# Nanobody variants against a winged helix-turn-helix transcriptional regulator

The target was a winged helix-turn-helix transcriptional regulator from Pseudomonadota.

Target sequence: MKAIAHPLRLKILCVLGEDQVSVQEIVEAVGTSQSNISQHLAILRDKGILSARKDANRVFYRVSDRRTLRLILLMREVFCGIPAPT

Starting nanobody, numbered sequentially along the chain: QVQLVESGGGLVQAGGSLRLSCAASGFDITRTTIYWYRQAPGKEREWVAAIYIRLDIIEYADSVKGRFTISRDNAKNTVYLQMNSLKPEDTAVYYCYVFRGKDYWGQGTQVTVSA

This is the structural model for those sequences.
């Protein structure tokens, strides 16, 4: 779980939730450089937390599976205030 | 650009029914969790219901469970909140909400339930 203990990666996970979100949307929401965001996304992908999909010249990320998604949604409720399912 | 427009509010007597609409643009409602919130005068905004798409779960606040039902029309990119057995305590401005990297709220629709 060290992959999600970093403050910036936590912000990224709050942005994603259940959704599939482009790298550009994540950059705009988190407010740091694209290179910094891409580095953290790669770490989350390499740990199996996120999966990536290319669509033309854009890259989209989402939480990789349903079990991981339930964990992330609970964390998002605790840290970001967005209701998770019970 | 993401937009949410609520409609269908109005004045109704206790025990009555209303159906609220949340018309969405700029995203696909079949791929996004959508929330309903409400805010009564002098109170904080409170969660009412949500449809969690990937988990295939619909949840309701205890205060509305059994009386309110979420549904959707994918062709119209619209989510509905059917409100039955309305009580004066349900009087509030109702908002739909999504989180797409930032918070998106509709302008709200007023529901007033008279005794």
């Amino acid at each position: 779980m060290k992959a999600i203990a970093h403050p910036l990666r936590l912000k990224i996970l709050c942005v994603l939730g259940e959704d599939q979100v482009s790298v550009q949307e994540i950059v705009e929401a988190v407010g740091t450089s694209q290179s910094n965001i891409s580095q953290h996304l790669a770490i989350l992908r390499d740990k199996g937390i996120l999966s990536a999909r290319k669509d033309a010249n854009r890259v989209f990320y989402r939480v990789s599976d349903r079990r991981t998604l339930r964990l992330i949604l609970l964390m998002r409720e605790v840290f970001c205030g967005i209701p998770a399912p019970t | 650009q993401v937009q949410l427009v609520e409609s269908g509010g109005g004045l109704v007597q206790a025990g009555g029914s209303l159906r609220l609409s949340c018309a969405a643009s700029g995203f696909d409602i079949t791929r996004t969790t959508i929330y309903w919130y409400r805010q009564a005068p002098g109170k904080e905004r409170e969660w009412v219901a949500a449809i969690y798409i990937r988990l295939d779960i619909i949840e309701y606040a205890d205060s509305v469970k059994g009386r309110f039902t979420i549904s959707r029309d994918n062709a119209k990119n619209t989510v509905y909140l059917q409100m039955n057995s309305l009580k004066p305590e349900d009087t509030a401005v109702y908002y739909c909400y999504v989180f797409r990297g930032k918070d998106y709220w509709g302008q709200g629709t007023q529901v007033t339930v008279s005794a």

All structures and binding changes described here are computational predictions, not experimental observations.

## G101L

The CDR3 mutation G101L outperformed the starting design in silico. The glycine had only grazed target V15 and A29, whereas leucine packed against V21, E25 and A29. Binder L55 also gained a contact with target L73. A hydrophobic side chain probably helped by covering surface that glycine could not reach. G101L was carried forward.

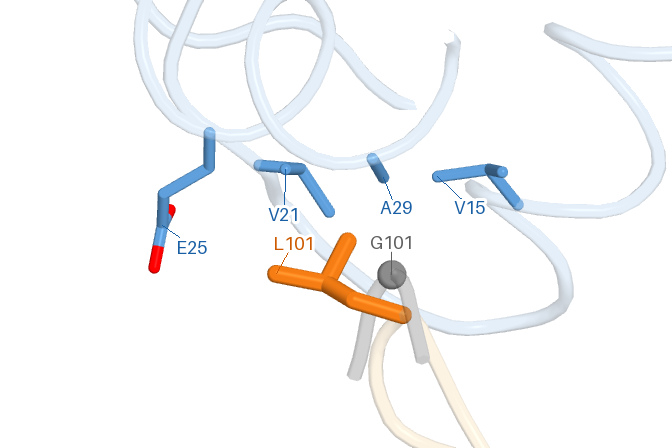
G101L beside target V15, V21, E25 and A29, with the old side chain in gray, the new one in orange and target residues in blue. Throughout, dashed lines are the polar contacts of just the one model drawn; the discussion ignores those that don't recur across predictions.

## Y52F

Y52F, in CDR2, performed about as well in silico as the best design so far. Tyrosine had packed against target P83, A84 and P85 and hydrogen-bonded to the P83 backbone. Phenylalanine kept the packing but lacked the hydroxyl for that bond, and binder L55 lost its contact with target L73. The ring therefore appeared to matter more than the hydroxyl. Y52 was retained.

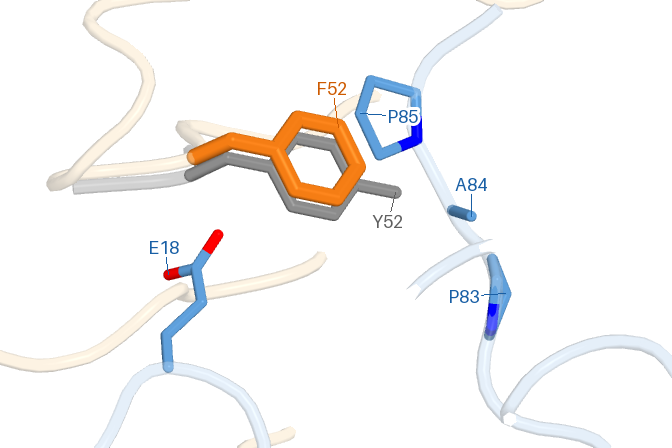
Y52F with target E18, P83, A84 and P85.

## T33N

With T33N in CDR1, the variant outperformed the best design so far in silico. Threonine had hydrogen-bonded to target E18. Asparagine did so too, while also packing against E18 and bonding to it through its own backbone. Nearby, binder R31 gained packing and a salt bridge with target D19. An amide can donate hydrogen bonds to a carboxylate, and the gain may have reflected a closer fit of the whole loop to these acidic residues. T33N joined G101L.

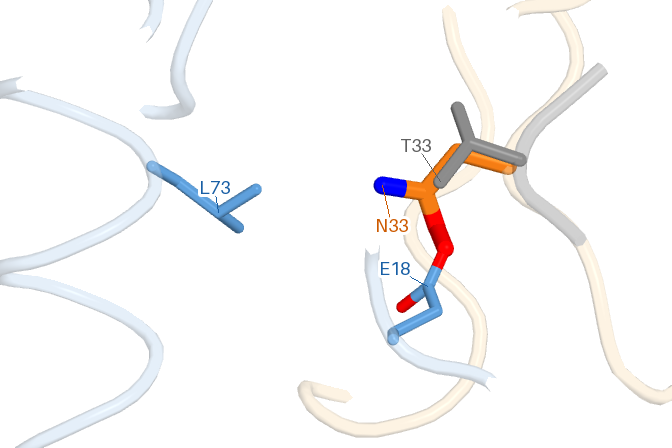
T33N with target E18 and L73.

## R54Y

The CDR2 variant R54Y underperformed by a wide margin in silico. Arginine had hydrogen-bonded to the backbones of target E18 and V63 and packed against E18 and L69, despite lying near the positively charged target R62. Tyrosine was left with only E18, packing against it and bonding through the binder backbone. Binder R31 also lost its contacts with target D19, and binder F99 those with target V15. Arginine's bonds to the target backbone were apparently worth more than relief from charge repulsion, and R54 stayed.

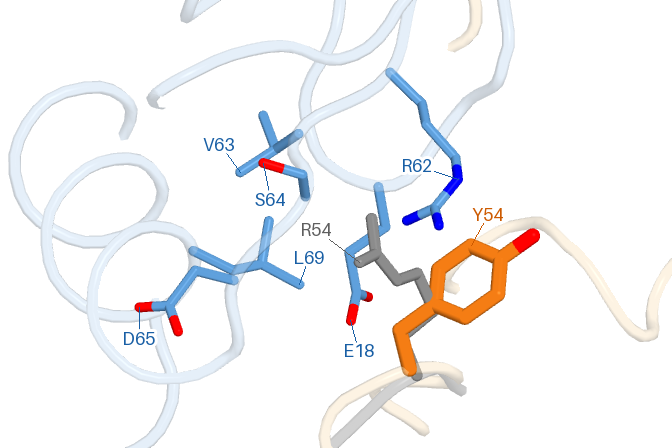
R54Y with target E18, R62, V63, S64, D65 and L69.

## Y35K

Y35K, at the end of CDR1, severely underperformed in silico and was discarded. Tyrosine had packed against I82 and P83 in the loop near the target's C-terminus. The lysine variant could not be placed reliably on the target, so its contacts were unknown. A flexible, charged side chain was plausibly a poor substitute for a ring on this nonpolar patch.

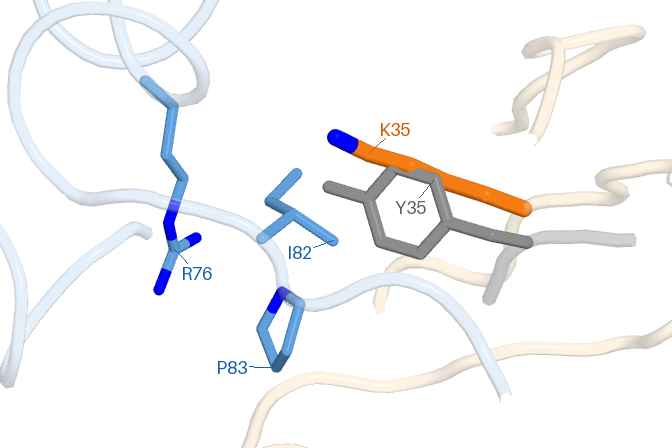
Y35K with target R76, I82 and P83.

## R31W

Introducing R31W into CDR1 gave a variant that underperformed in silico. Arginine's packing and salt bridge with target D19 gave way to tryptophan packing against target R62. Binder T32 gained a hydrogen bond to target D19, and binder R100 one to the target Q20 backbone, but binder L55 and F99 lost contact with target P85 and V15, respectively. The new interactions seemingly did not make up for the charge pair and the lost packing. R31 was kept.

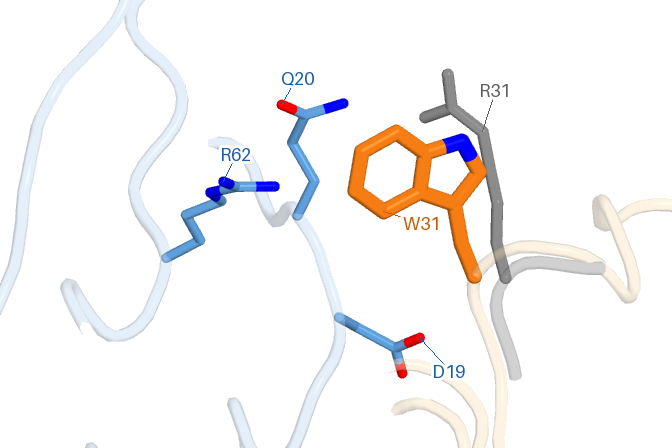
R31W with target D19, Q20 and R62.

## R31Y

R31Y also underperformed the best design so far in silico and was dropped. Where arginine had paired with target D19, tyrosine only brushed E18, D19 and Q20. Binder R54 gained packing against target R62 and binder R100 bonded to the target Q20 backbone, while binder F99 again lost target V15. Together, the two aromatic substitutions suggested that a positive charge suited this position beside D19.

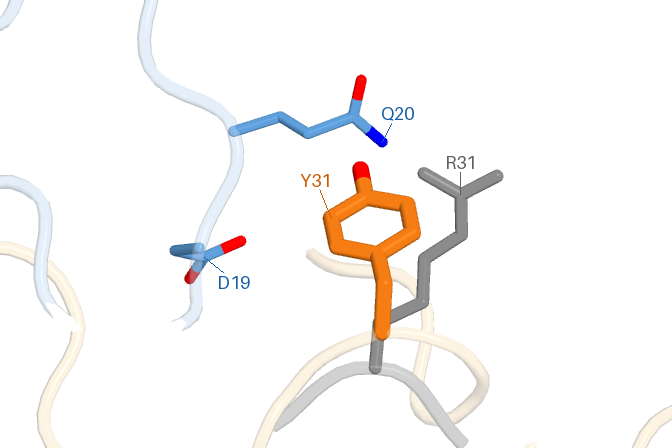
R31Y with target D19 and Q20.

## R54F

In silico, R54F underperformed heavily. Phenylalanine packed against target E18 and R62, and its backbone bonded to target R66, but arginine's bonds to the E18 and V63 backbones and its L69 packing were gone. Binder R31 left target D19, bonded to Q20 and came near the like charge of target R53. Binder R100 formed a salt bridge with target D19, and binder F99 lost target V15. As with tyrosine, a ring seemed unable to replace arginine's hydrogen-bonding group, so R54 remained.

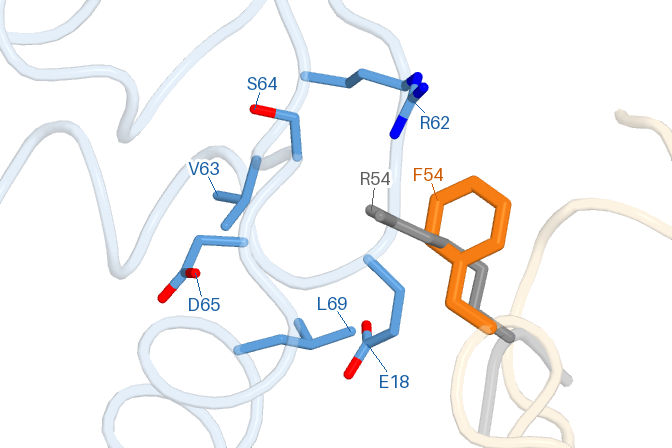
R54F with target E18, R62, V63, S64, D65 and L69.

## Y35D

The Y35D variant greatly underperformed in silico and was set aside. No dependable binding arrangement emerged once the tyrosine against target I82 and P83 became aspartate. Since side chains of either charge fared badly here, the likely cause was the exchange of a broad packing surface for a charged group, regardless of its sign.

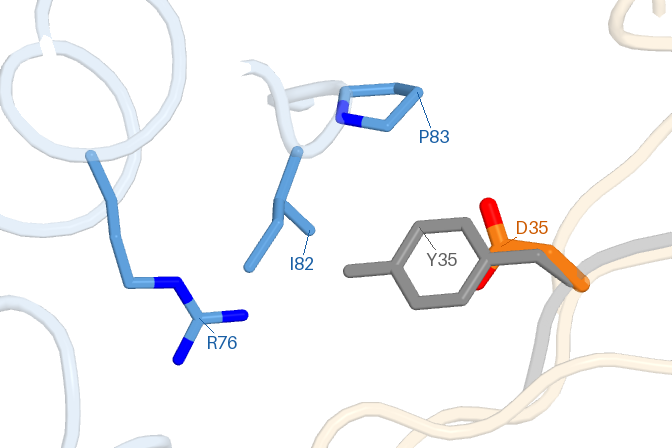
Y35D laid onto the earlier design's pose, with target R76, I82 and P83.

## E59F

E59F, in CDR2, underperformed in silico. Glutamate had packed against target P85 and T86 and hydrogen-bonded to both the backbone and side chain of T86. Phenylalanine preserved only the packing. Binder R100 gained a salt bridge with target D19, but binder R31 lost its D19 contacts and binder L55 stopped packing against target R66. The end of the target chain appeared to favor a polar partner, and E59 was retained.

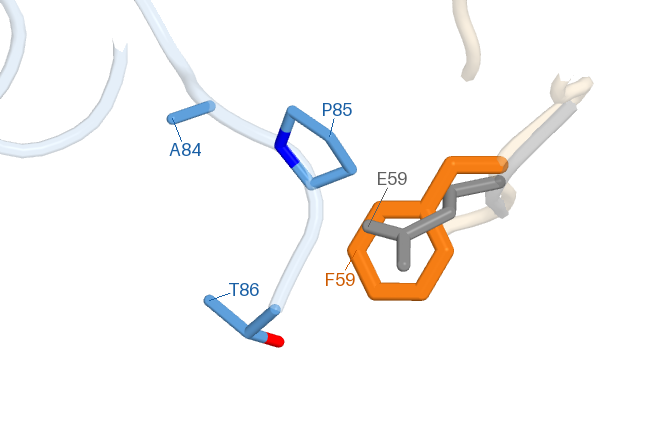
E59F with target A84, P85 and T86.

## Y52P

Y52P underperformed the best design so far by a large margin in silico and was not kept. Its position on the target was too uncertain for contacts to be assigned. Proline lacks the aromatic face that had covered target P83, A84 and P85, and it may also have distorted the CDR2 backbone.

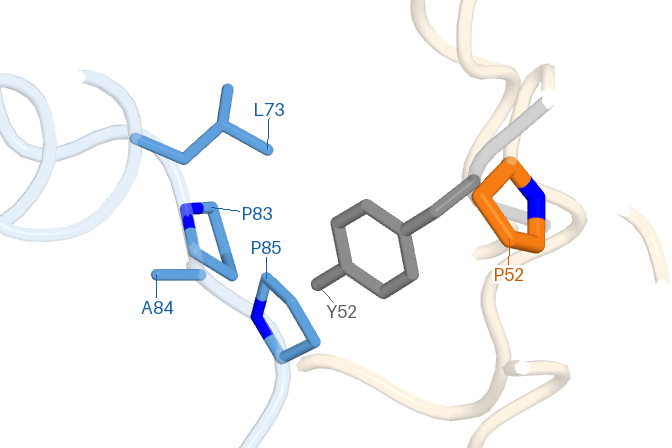
Y52P laid onto the earlier design's pose, with target L73, P83, A84 and P85.

## T32L

The CDR1 mutation T32L outperformed the best design so far in silico. Threonine had made only marginal contact with target E18, while leucine packed against target D19. Binder R100 also gained a salt bridge with D19 and a hydrogen bond to the target Q20 backbone. The larger side chain may have filled space beside D19 and helped to settle the polar contacts around it. T32L was carried forward with T33N and G101L.

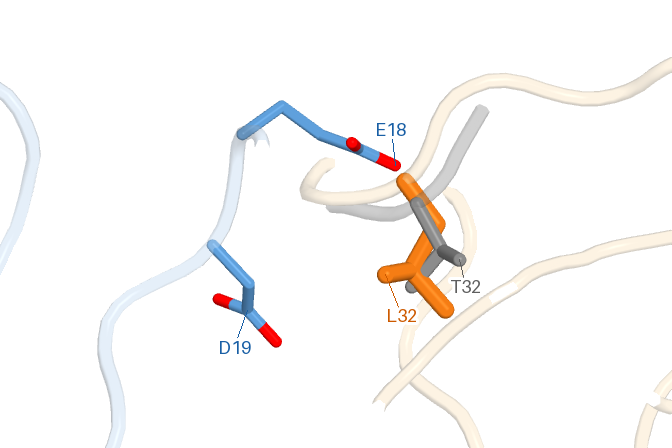
T32L with target E18 and D19.

## F99M

Replacing F99 in CDR3 with methionine (F99M) gave a variant that underperformed in silico. Phenylalanine had packed against target V15 and I82. Methionine reached both and added R76, so the contacts alone did not explain the result. A rigid ring may have fitted this site better than a flexible chain. F99 stayed.

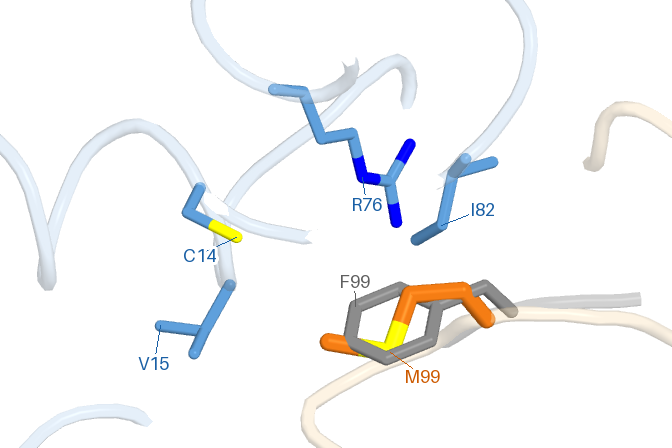
F99M with target C14, V15, R76 and I82.

## T30D

T30D, in CDR1, matched the best design so far in silico. Neither threonine nor aspartate made a consistent contact with the target. Binder L32 gained packing against target E18, without an evident benefit. The position seemed to tolerate a negative charge, but the mutation was not adopted.

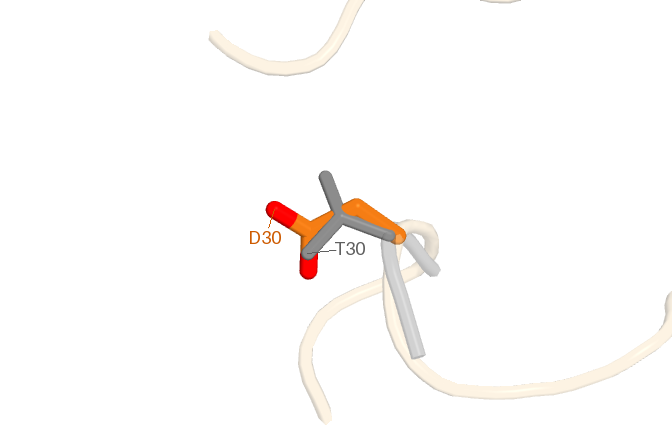
T30D, with no target residue close enough to be drawn.

## I34M

In silico performance was essentially unchanged by the CDR1 mutation I34M. Neither side chain engaged the target persistently, consistent with a hydrophobic position that usually faces the nanobody core. I34 was left in place.

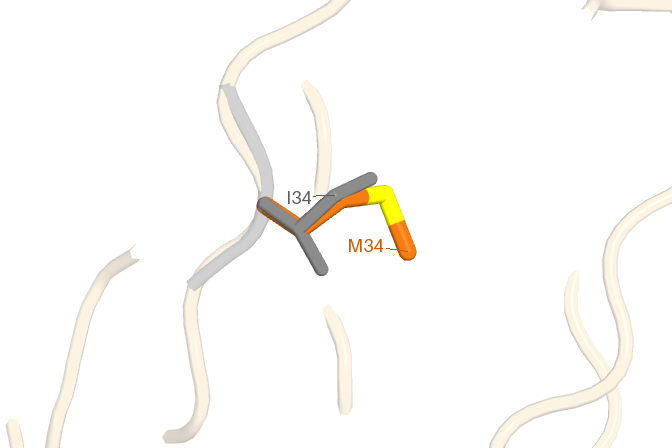
I34M, with no target residue close enough to be drawn.

## L32I

L32I performed on a par with the best design so far in silico. Isoleucine packed against target D19 as leucine had, suggesting that nonpolar bulk mattered more here than the position of the branch. L32 was retained.

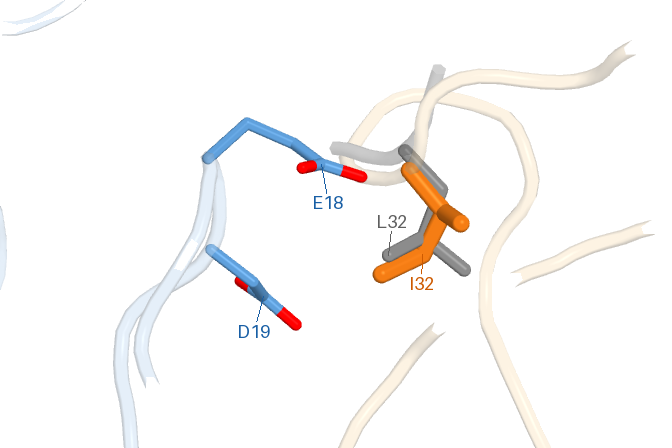
L32I with target E18 and D19.

## Y52R

The Y52R variant markedly underperformed in silico and was discarded. Tyrosine had lain against target P83, A84 and P85, but with arginine the model found no convincing placement for the nanobody. Of the replacements tried here, only phenylalanine was tolerated, which pointed to a need for an aromatic ring against these prolines.

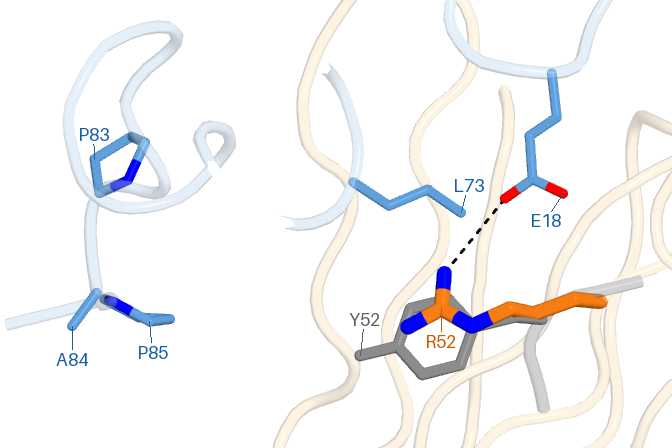
Y52R with target E18, L73, P83, A84 and P85.

## R100Y

R100Y, in CDR3, underperformed in silico. Arginine had formed salt bridges with target D19 and E25 and a hydrogen bond to the Q20 backbone. Tyrosine instead packed against V21 and hydrogen-bonded to E25. Binder L32 also lost its packing against target D19, and binder N33 and R54 each lost a hydrogen bond with target E18. A neutral ring probably could not hold the acidic residues as arginine had, and R100 was kept.

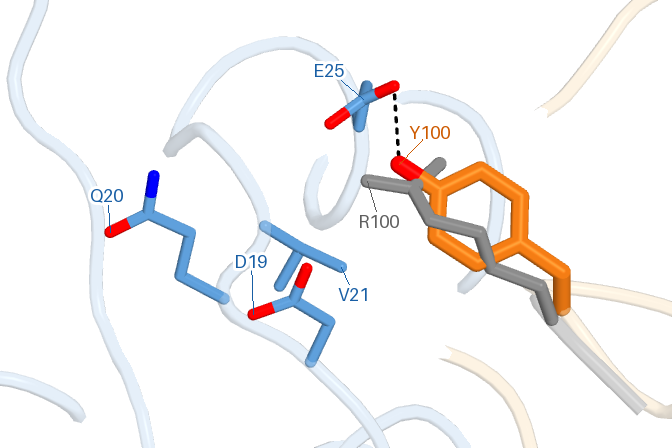
R100Y with target D19, Q20, V21 and E25.

## Final design

The best design overall was T32L/T33N/G101L. It far outperformed the starting nanobody in silico, and its interface was predicted with confidence.

Final sequence: QVQLVESGGGLVQAGGSLRLSCAASGFDITRLNIYWYRQAPGKEREWVAAIYIRLDIIEYADSVKGRFTISRDNAKNTVYLQMNSLKPEDTAVYYCYVFRLKDYWGQGTQVTVSA

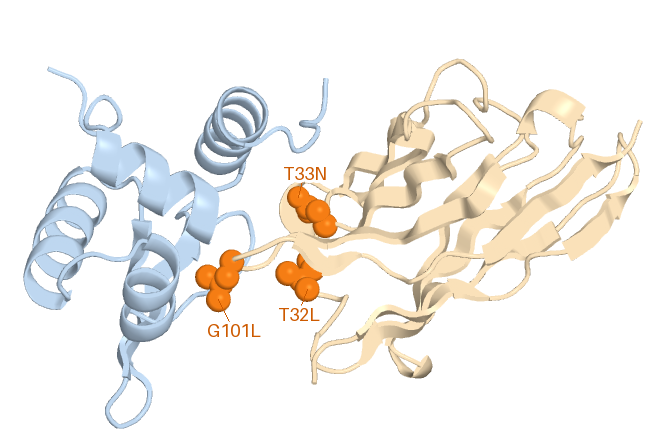
The final complex, with the target in pale blue, the binder in pale orange and the side chains that differ from the start as orange spheres.

## What the predictions favored

At the acidic target residues E18, D19 and E25, the predictions favored positive charge and hydrogen-bond donors. Binder R31 paired with D19, R100 with D19 and E25, and R54 bonded to the E18 and V63 backbones. Every aromatic replacement of these arginines underperformed, most severely at position 54. Asparagine was preferred to threonine at binder position 33, against E18. Nonpolar bulk was useful alongside these polar contacts: leucine or isoleucine at position 32 against target D19, and leucine at 101 against target V21, E25 and A29.

Along target I82 to P85, the predictions favored aromatic rings: binder Y35 against I82 and P83, tyrosine or phenylalanine at 52 against P83 to P85, and F99, in preference to methionine, against V15 and I82. Binder Y37, W47, I57 and Y97 also packed on this loop, and L55 on the target helix at R66, L69 and R70, though none was varied. Target T86 was better served by the hydrogen bonds of binder E59 than by phenylalanine.

The changes most strongly disfavored were a charge at binder position 35, arginine or proline at 52, and an aromatic ring at 54. The mutations tried at positions 30 and 34, which made no lasting target contact, offered no predicted gain.